# Mutating a nanobody against a molybdopterin synthase sulfur carrier subunit

The nanobody in this example covers a mixed surface on the bacterial sulfur carrier subunit of molybdopterin synthase: an edge of β-strand, a helix bearing both acidic and hydrophobic side chains, and the adjoining loops. All structures and binding outcomes here are computed, and none has been measured.

Target sequence: MWVKVKFFASLRELMNRADARVELPEGGSVEDVWLAASDGREKPANVLAAVNMEYVDFSAPVRDGDEVAFFPPVTGG

Starting nanobody: QVQLVESGGGLVQPGGSLRLSCAASGFTSPIFIMGWYRQAPGKQRELVARFNMYGSTGYADSVKGRFTISGDNAKNTVYLQMNSLKPEDTAVYYCNALAAADDDEDLSENYWGQGTQVTVSS

In silico complex, binder last:
């Protein structure tokens, strides 16, 4: 499946991009999308995620064609 | 020569158990996720269980409580313990690895094993 990824605010600088497309096998989670889109960076603390503009846990399922957005914590480090 | 090699499949009676193993070799990039998928005749391939480099696991609802995925990213090996098997679990089980890629379009690459047959029948 293909998933669109968007990084906001300071995450855009950290990832050196605002957007990505990630191919995952079916049944992946938001956390799996993060791993693929971040090139295996450390598990984020307090990073927020949304699927199709709805805030979700990193454990939430992702489907083909979903858009996953990542946001830094309000009081980032 | 990236390879994923499954083993442990076979014929088992309902209520029985099997343990699948998948050994990854030849990877030069980090493996982010390893997992098991299955495809029954006439159906689409579906997730069974996955294990990521953070140690998080995920299961399909149909196997939760019966199947356990385990592994060690340092050993590039993942296991699937399958208990209380049902005829509905009959499928080809595929190992999957998602690893880092160098492609500007793709940040990751999927690798698949050849599959191992699991048949649950009396």
């Amino acid at each position: 499946m293909w998933v669109k990824v968007k990084f906001f605010a300071s995450l855009r600088e950290l990832m050196n991009r605002a957007d990505a497309r990630v191919e995952l096998p079916e049944g992946g989670s938001v956390e799996d999308v993060w791993l693929a889109a971040s090139d295996g960076r450390e598990k984020p603390a307090n990073v927020l995620a949304a699927v199709n503009m709805e805030y979700v846990d990193f454990s939430a399922p992702v489907r083909d064609g979903d858009e996953v957005a990542f946001f830094p914590p309000v009081t980032g480090g | 020569q990236v390879q994923l090699v499954e083993s442990g499949g076979g014929l088992v009676q309902p209520g029985g158990s099997l343990r699948l193993s998948c050994a990854a070799s030849g990877f030069t990039s980090p493996i982010f996720i390893m997992g098991w998928y299955r495809q029954a005749p006439g159906k689409q391939r579906e997730l069974v269980a996955r294990f990521n480099m953070y140690g998080s696991t995920g299961y399909a609802d149909s196997v939760k409580g019966r199947f356990t995925i385990s592994g060690d990213n340092a050993k590039n090996t993942v296991y699937l313990q399958m208990n209380s098997l049902k005829p509905e679990d009959t499928a080809v089980y595929y190992c999957n690895a998602l690893a880092a890629a160098d492609d500007d379009e793709d940040l990751s690459e999927n690798y698949w094993g050849q599959g191992t047959q699991v048949t649950v029948s009396s």

Residues are numbered sequentially along each chain, without an antibody numbering scheme. Mutations are always in the binder, and each round is compared with the template, the best design so far.

## Round 1: Y54D + S56N + L107V

Carrying these mutations, the binder is predicted to attach far less firmly. In the template's CDR2, Y54 lies against target E31, W34, L35 and K43, and S56 hydrogen-bonds to E31. In CDR3, L107 meets target R17 and A37. The variant cannot be placed reliably, but trading a ring for a negative charge near E31 is a plausible cost.

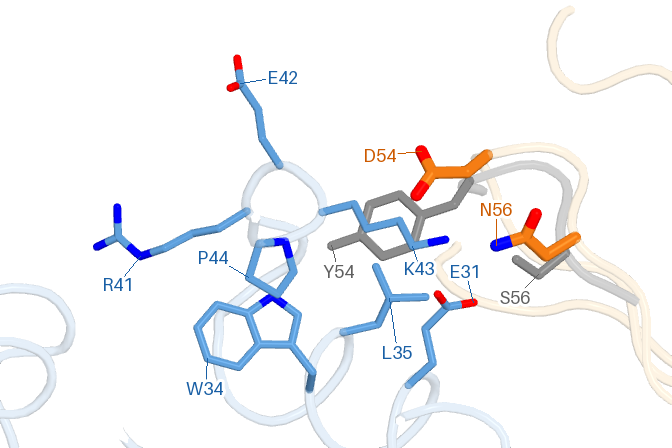
Y54D and S56N overlaid on the template's pose near target E31, W34 and L35, with old side chains gray, new ones orange and target residues blue. In every panel, a dashed line is a polar contact in that particular model; the description keeps to bonds found in a majority of the models.

## Round 2: I33R + L98I + S108Y

This set makes predicted binding much worse. Originally, CDR1 residue I33 touches target D32, CDR3 residue L98 touches target L24, and S108 hydrogen-bonds to the target's E23 backbone. Tyrosine may be too bulky for the serine's site, though the new pose is too uncertain to tell.

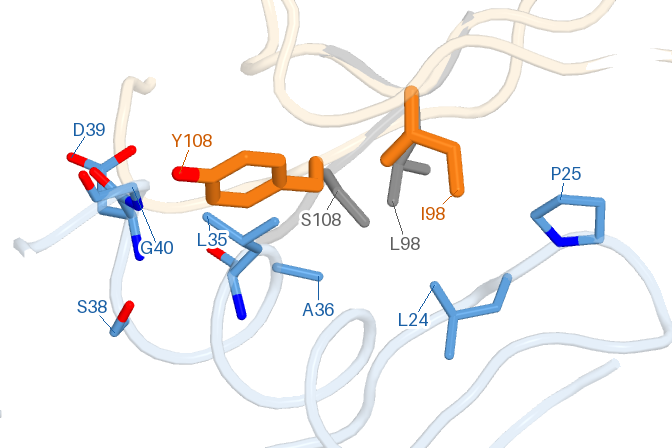
S108Y and L98I overlaid on the template's pose near target L24, P25 and A36.

## Round 3: N96D + S108D

The computed verdict is strongly destabilizing for binding, with no dependable pose. CDR3 residue N96 normally rests against target P25. Both mutations bring negative charge toward an acidic region, so repulsion is a reasonable inference.

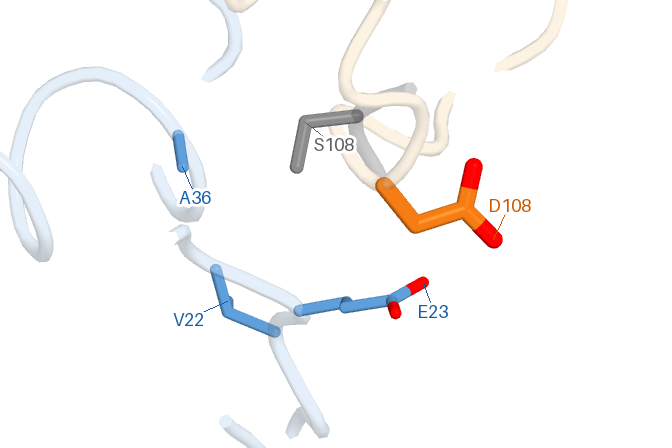
S108D overlaid on the template's pose beside target V22, E23 and A36.

## Round 4: Y54L + D106Y

The binder is expected to attach about as firmly as the template, which stays. L54 keeps contact with target E31 and L35 but loses the tyrosine's hydrogen bonds to W34 and the R41 and K43 backbone. In CDR3, Y106 settles against target W2, which the aspartate only grazed. Loss and gain may cancel.

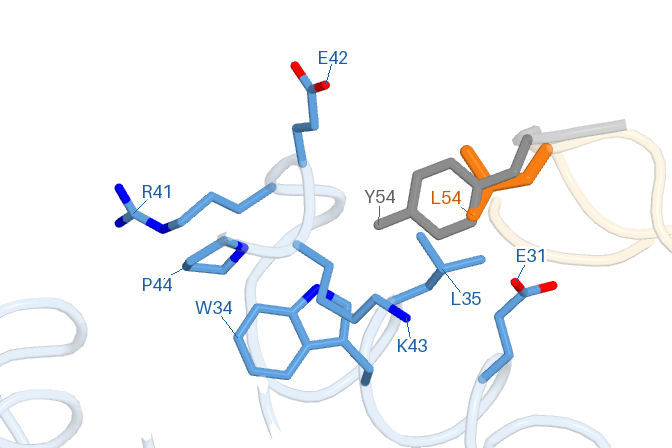
Y54L beside target E31, W34, L35 and K43.

## Round 5: N52S + S56A

These mutations make modelled binding much weaker and leave the pose unresolved. In the template's CDR2, N52 hydrogen-bonds to target E31 and D32, and S56 to E31. Serine has less reach than asparagine and alanine has no hydroxyl, so the helix's carboxylates probably lose partners.

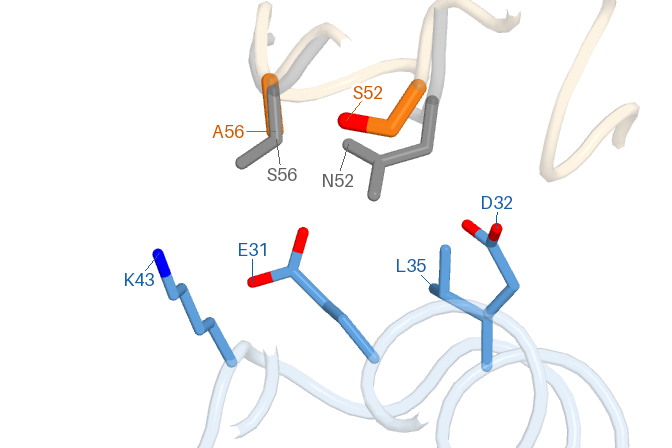
N52S and S56A overlaid on the template's pose near target E31 and D32.

## Round 6: Y54F + L107P + S108E

The prediction is destabilizing for binding, and no reliable pose emerges. Phenylalanine lacks the hydrogen-bonding hydroxyl of Y54, proline constrains the CDR3 backbone, and glutamate adds charge near target E23. Any of these could contribute.

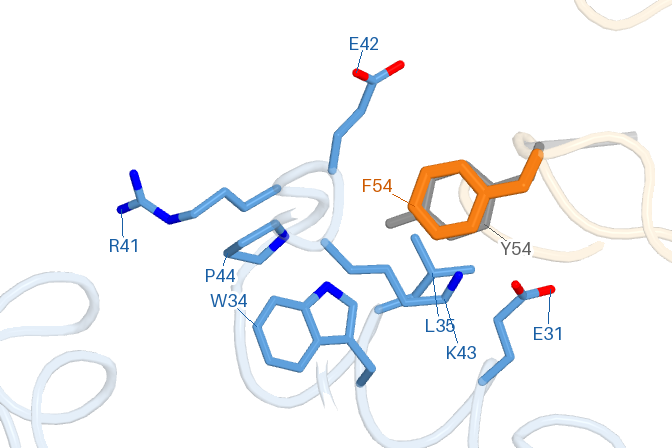
Y54F near target E31, W34 and R41.

## Round 7: R50Y + D106N

This variant is predicted to hold on with roughly equal firmness, and the template stays. In CDR2, Y50 replaces a salt bridge to target D32 with a hydrogen bond, while N106 contacts target W2. Binder L107 gains a backbone hydrogen bond with target R21, but binder L47 and N96 lose their contacts. The salt bridge appears replaceable.

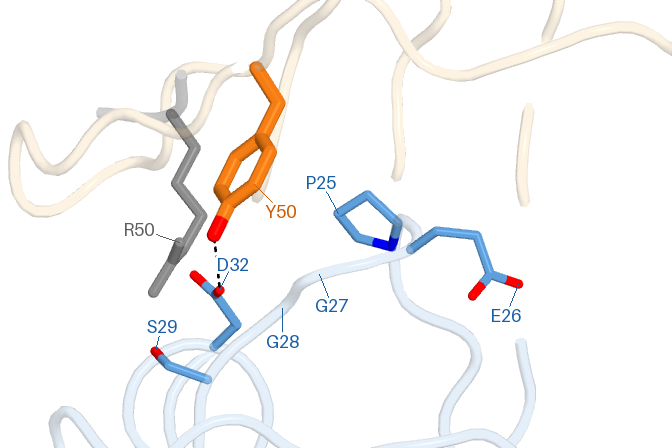
R50Y near target G27 and D32.

## Round 8: F32N + N52R

The pair makes computed binding worse, with no trustworthy placement. CDR1 residue F32 normally covers target L35, A36, D39 and G40, and asparagine offers much less nonpolar surface. Arginine complements target E31 and D32 in charge, but may be too long to replace N52.

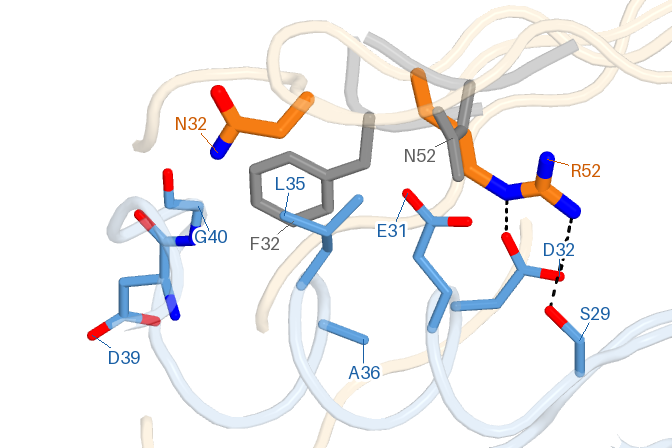
N52R and F32N near target E31, D32, L35 and A36.

## Round 9: Y54F + D106S + L107K

The modelled effect is strongly destabilizing, and the pose is uncertain. Besides removing the Y54 hydroxyl, the set puts a positive charge where L107 meets target R17, which may be repulsive. D106 has little contact to lose.

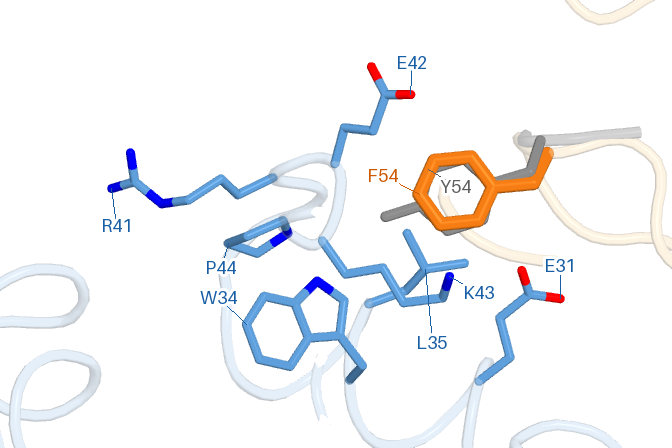
Y54F beside target W34, L35 and R41.

## Round 10: F32Y + I33M + D106Y

With these mutations, the binder is predicted to attach far more firmly, and it becomes the template. Y32 retains the ring's contact with target L35 and A36 and adds a hydrogen bond to D39. Flexible M33 reaches target P25 as well as D32, and Y106 lies against target W2 and R21. Binder D104 and E105 gain hydrogen bonds with target R17 and R21, respectively. The new side chains seem to extend the interface while largely preserving it, though none can be credited alone.

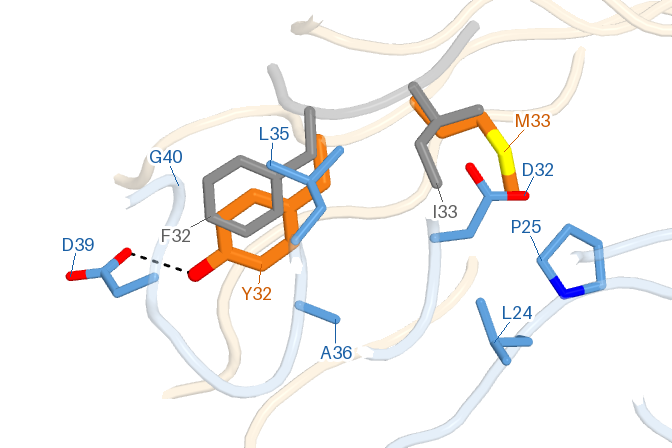
F32Y and I33M among target P25, D32, L35, A36 and D39.

## Round 11: M53H + E105Y

The pair improves expected binding and is carried forward. In CDR2, H53 touches target L35 as methionine did. In CDR3, Y105 gives up a salt bridge with target R21 but keeps the backbone hydrogen bond and spreads across D19, A20 and R21. Broader coverage of the strand may outweigh the lost charge pair.

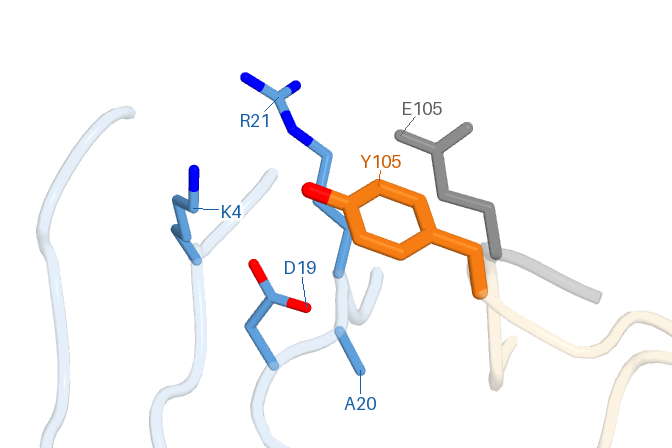
E105Y against target D19, A20 and R21.

## Round 12: L98F + A100P

The computed result is a large loss of binding. F98 touches more of the target than leucine did, spanning V22 to P25 and A36, while CDR3 residue 100 still only brushes target D39. However, binder D104 loses its bond to target R17, and Y105 leaves target D19 and A20. The larger ring or rigid proline may displace the loop, so added local contact can come at a cost elsewhere.

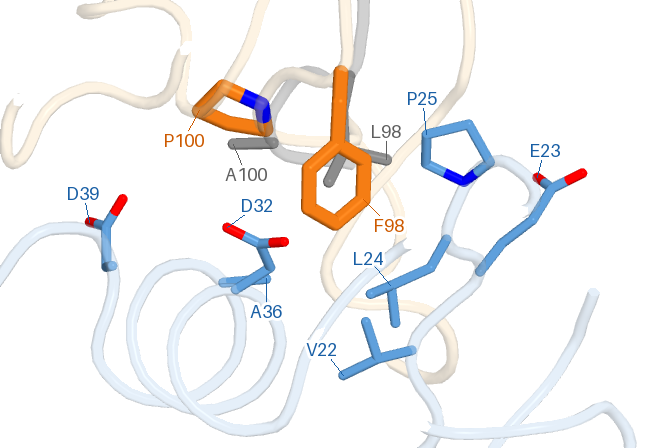
L98F and A100P near target V22, L24, P25 and D39.

## Round 13: Y32T + L107Y + S108P

This binder is expected to attach far less firmly and cannot be positioned with confidence. Threonine removes the ring over target L35 and A36. Template L107 now touches target R17, A20 and A37 and pairs with the R21 backbone, an arrangement that a bulkier residue followed by proline could disrupt.

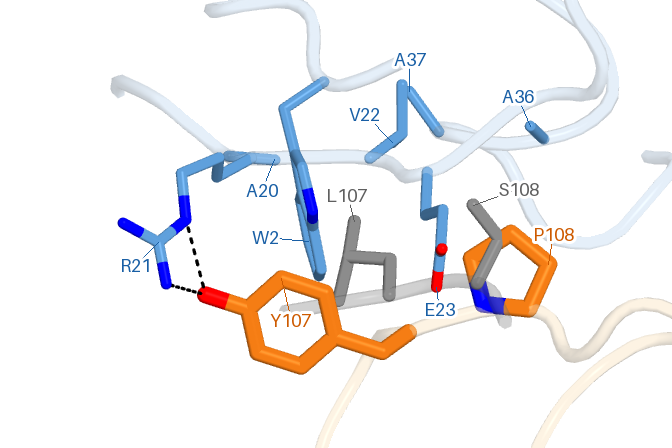
L107Y and S108P near target R21, V22, E23 and A37.

## Round 14: P30R + R50N

These mutations make predicted binding better, and the variant becomes the template. In CDR1, P30 hardly reached target D39, whereas R30 forms a salt bridge with it and hydrogen-bonds to its backbone. N50 gives up the salt bridge to target D32 and only skims G27. A positive charge seems more useful at the new site, although the mutations are not tested separately.

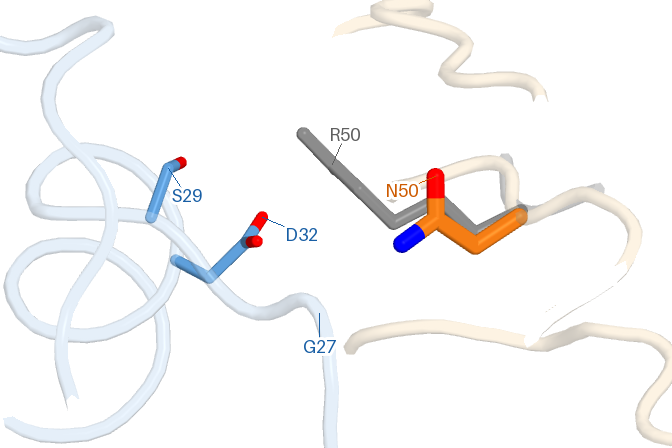
R50N near target G27, S29 and D32.

## Round 15: N50R + Y54V + S108D

The model finds this set strongly destabilizing for binding and yields no firm pose. Arginine returns to position 50, but valine cannot make Y54's hydrogen bonds to target W34 and R41, and aspartate again approaches target E23.

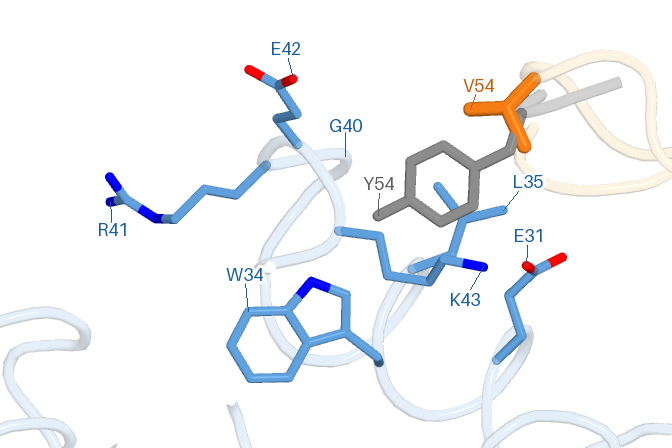
Y54V overlaid on the template's pose near target E31, W34 and L35.

## Round 16: Y32L + M33R

Carrying this pair, the binder is predicted to hold far less tightly. R33 forms a salt bridge with target D32, but L32 loses contact with target L35 and A36 and the hydrogen bond to D39. Binder N52 also loses its bonds to target E31 and D32, as H53 and Y54 pick up target G40. The new charge pair apparently cannot offset this rearrangement.

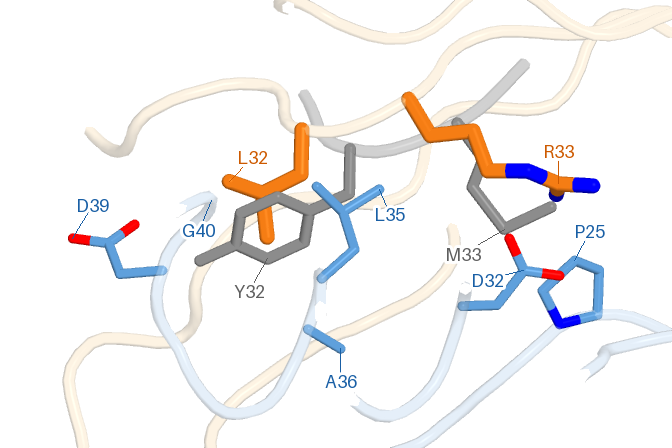
Y32L and M33R near target D32, L35, A36 and D39.

## Round 17: Y32F + Y54D + L107G

These changes make modelled binding much worse and leave the placement in doubt. F32 lacks the hydroxyl for target D39, D54 puts an acid near target E31, and G107 has no side chain to meet target A20 and A37. All are plausible costs.

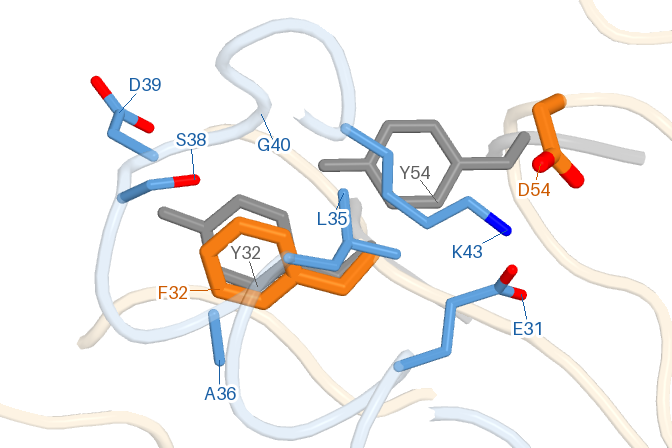
Y54D and Y32F overlaid on the template's pose near target E31, L35 and D39.

## Round 18: R30W + L107F

The predicted effect is strongly destabilizing, without a credible pose. Tryptophan cannot keep R30's salt bridge to target D39, and phenylalanine may fit poorly in the leucine's site.

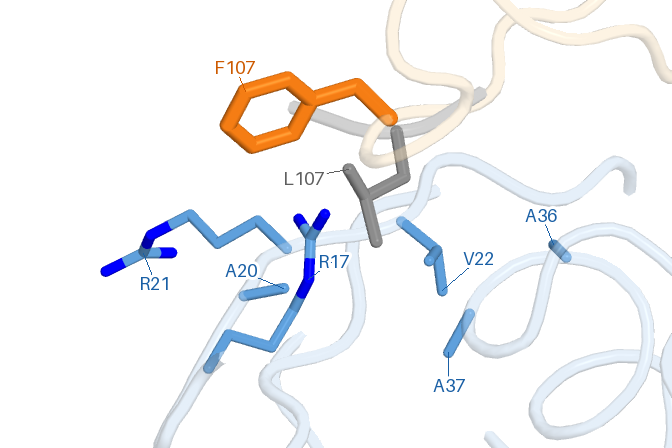
L107F overlaid on the template's pose near target R17, A20 and A37.

## Round 19: L107F + S108G

The binder is expected to attach much more weakly, and its pose is again unresolved. Phenylalanine changes the shape presented to target A20 and A37, while glycine removes the serine hydroxyl near target E23 and may loosen CDR3.

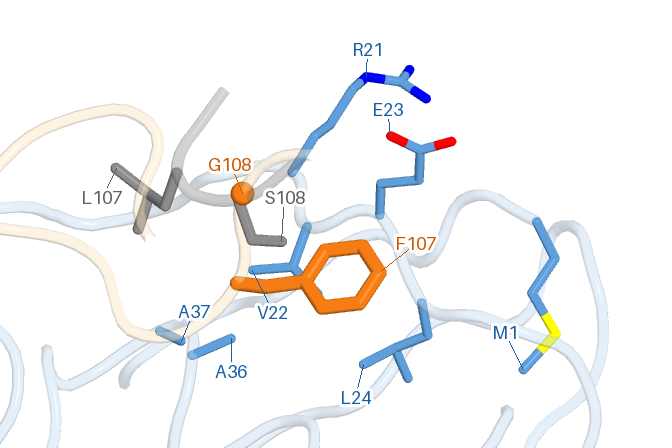
L107F and S108G overlaid on the template's pose near target R21, E23 and A37.

## What the target wants from a binder

The best design comes from round 14 and carries P30R + F32Y + I33M + R50N + M53H + E105Y + D106Y. It is predicted to bind far better than the starting nanobody, with a confidently modelled interface.

Final sequence: QVQLVESGGGLVQPGGSLRLSCAASGFTSRIYMMGWYRQAPGKQRELVANFNHYGSTGYADSVKGRFTISGDNAKNTVYLQMNSLKPEDTAVYYCNALAAADDDYYLSENYWGQGTQVTVSS

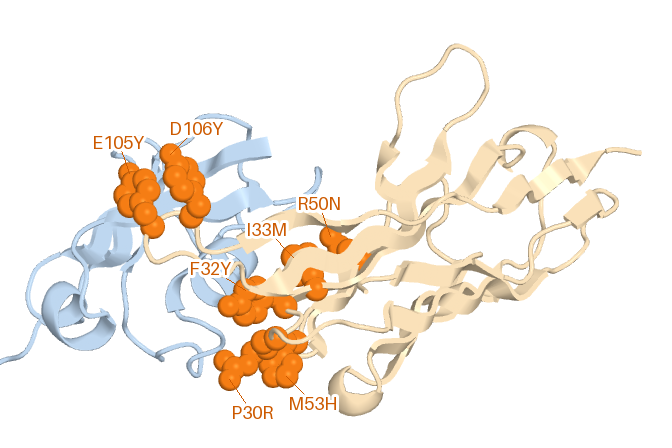
The final complex, with the target pale blue, the binder pale orange and the side chains that differ from the start shown as orange spheres.

Along the target's helix and the loop after it, the predictions favor an aromatic ring at binder position 32 over L35 and A36, with the binder's Y32 hydroxyl and R30 engaging D39. Compact polar residues at binder positions 52 and 56 suit target E31 and D32, and methionine fits at 33. Y54 bonds to target W34, although leucine is tolerated there alongside D106Y. Position 50 does not need a salt bridge.

Along the target's strand, the predictions favor tyrosines at binder positions 105 and 106 to cover D19 to R21 and W2, with leucines at 98 and 107 and serine at 108. Every variant altering 107 or 108 fares worse, though always with other mutations present. Binder framework residues Y37 and W112 complete the interface at target P25.

The predictions argue against new acids near target E23 or E31, loss of the ring at binder position 32, and extra bulk or proline at the CDR3 positions 98, 100, 107 and 108. They favor added contacts that leave the CDR2 hydrogen bonds and the CDR3 backbone pairing in place.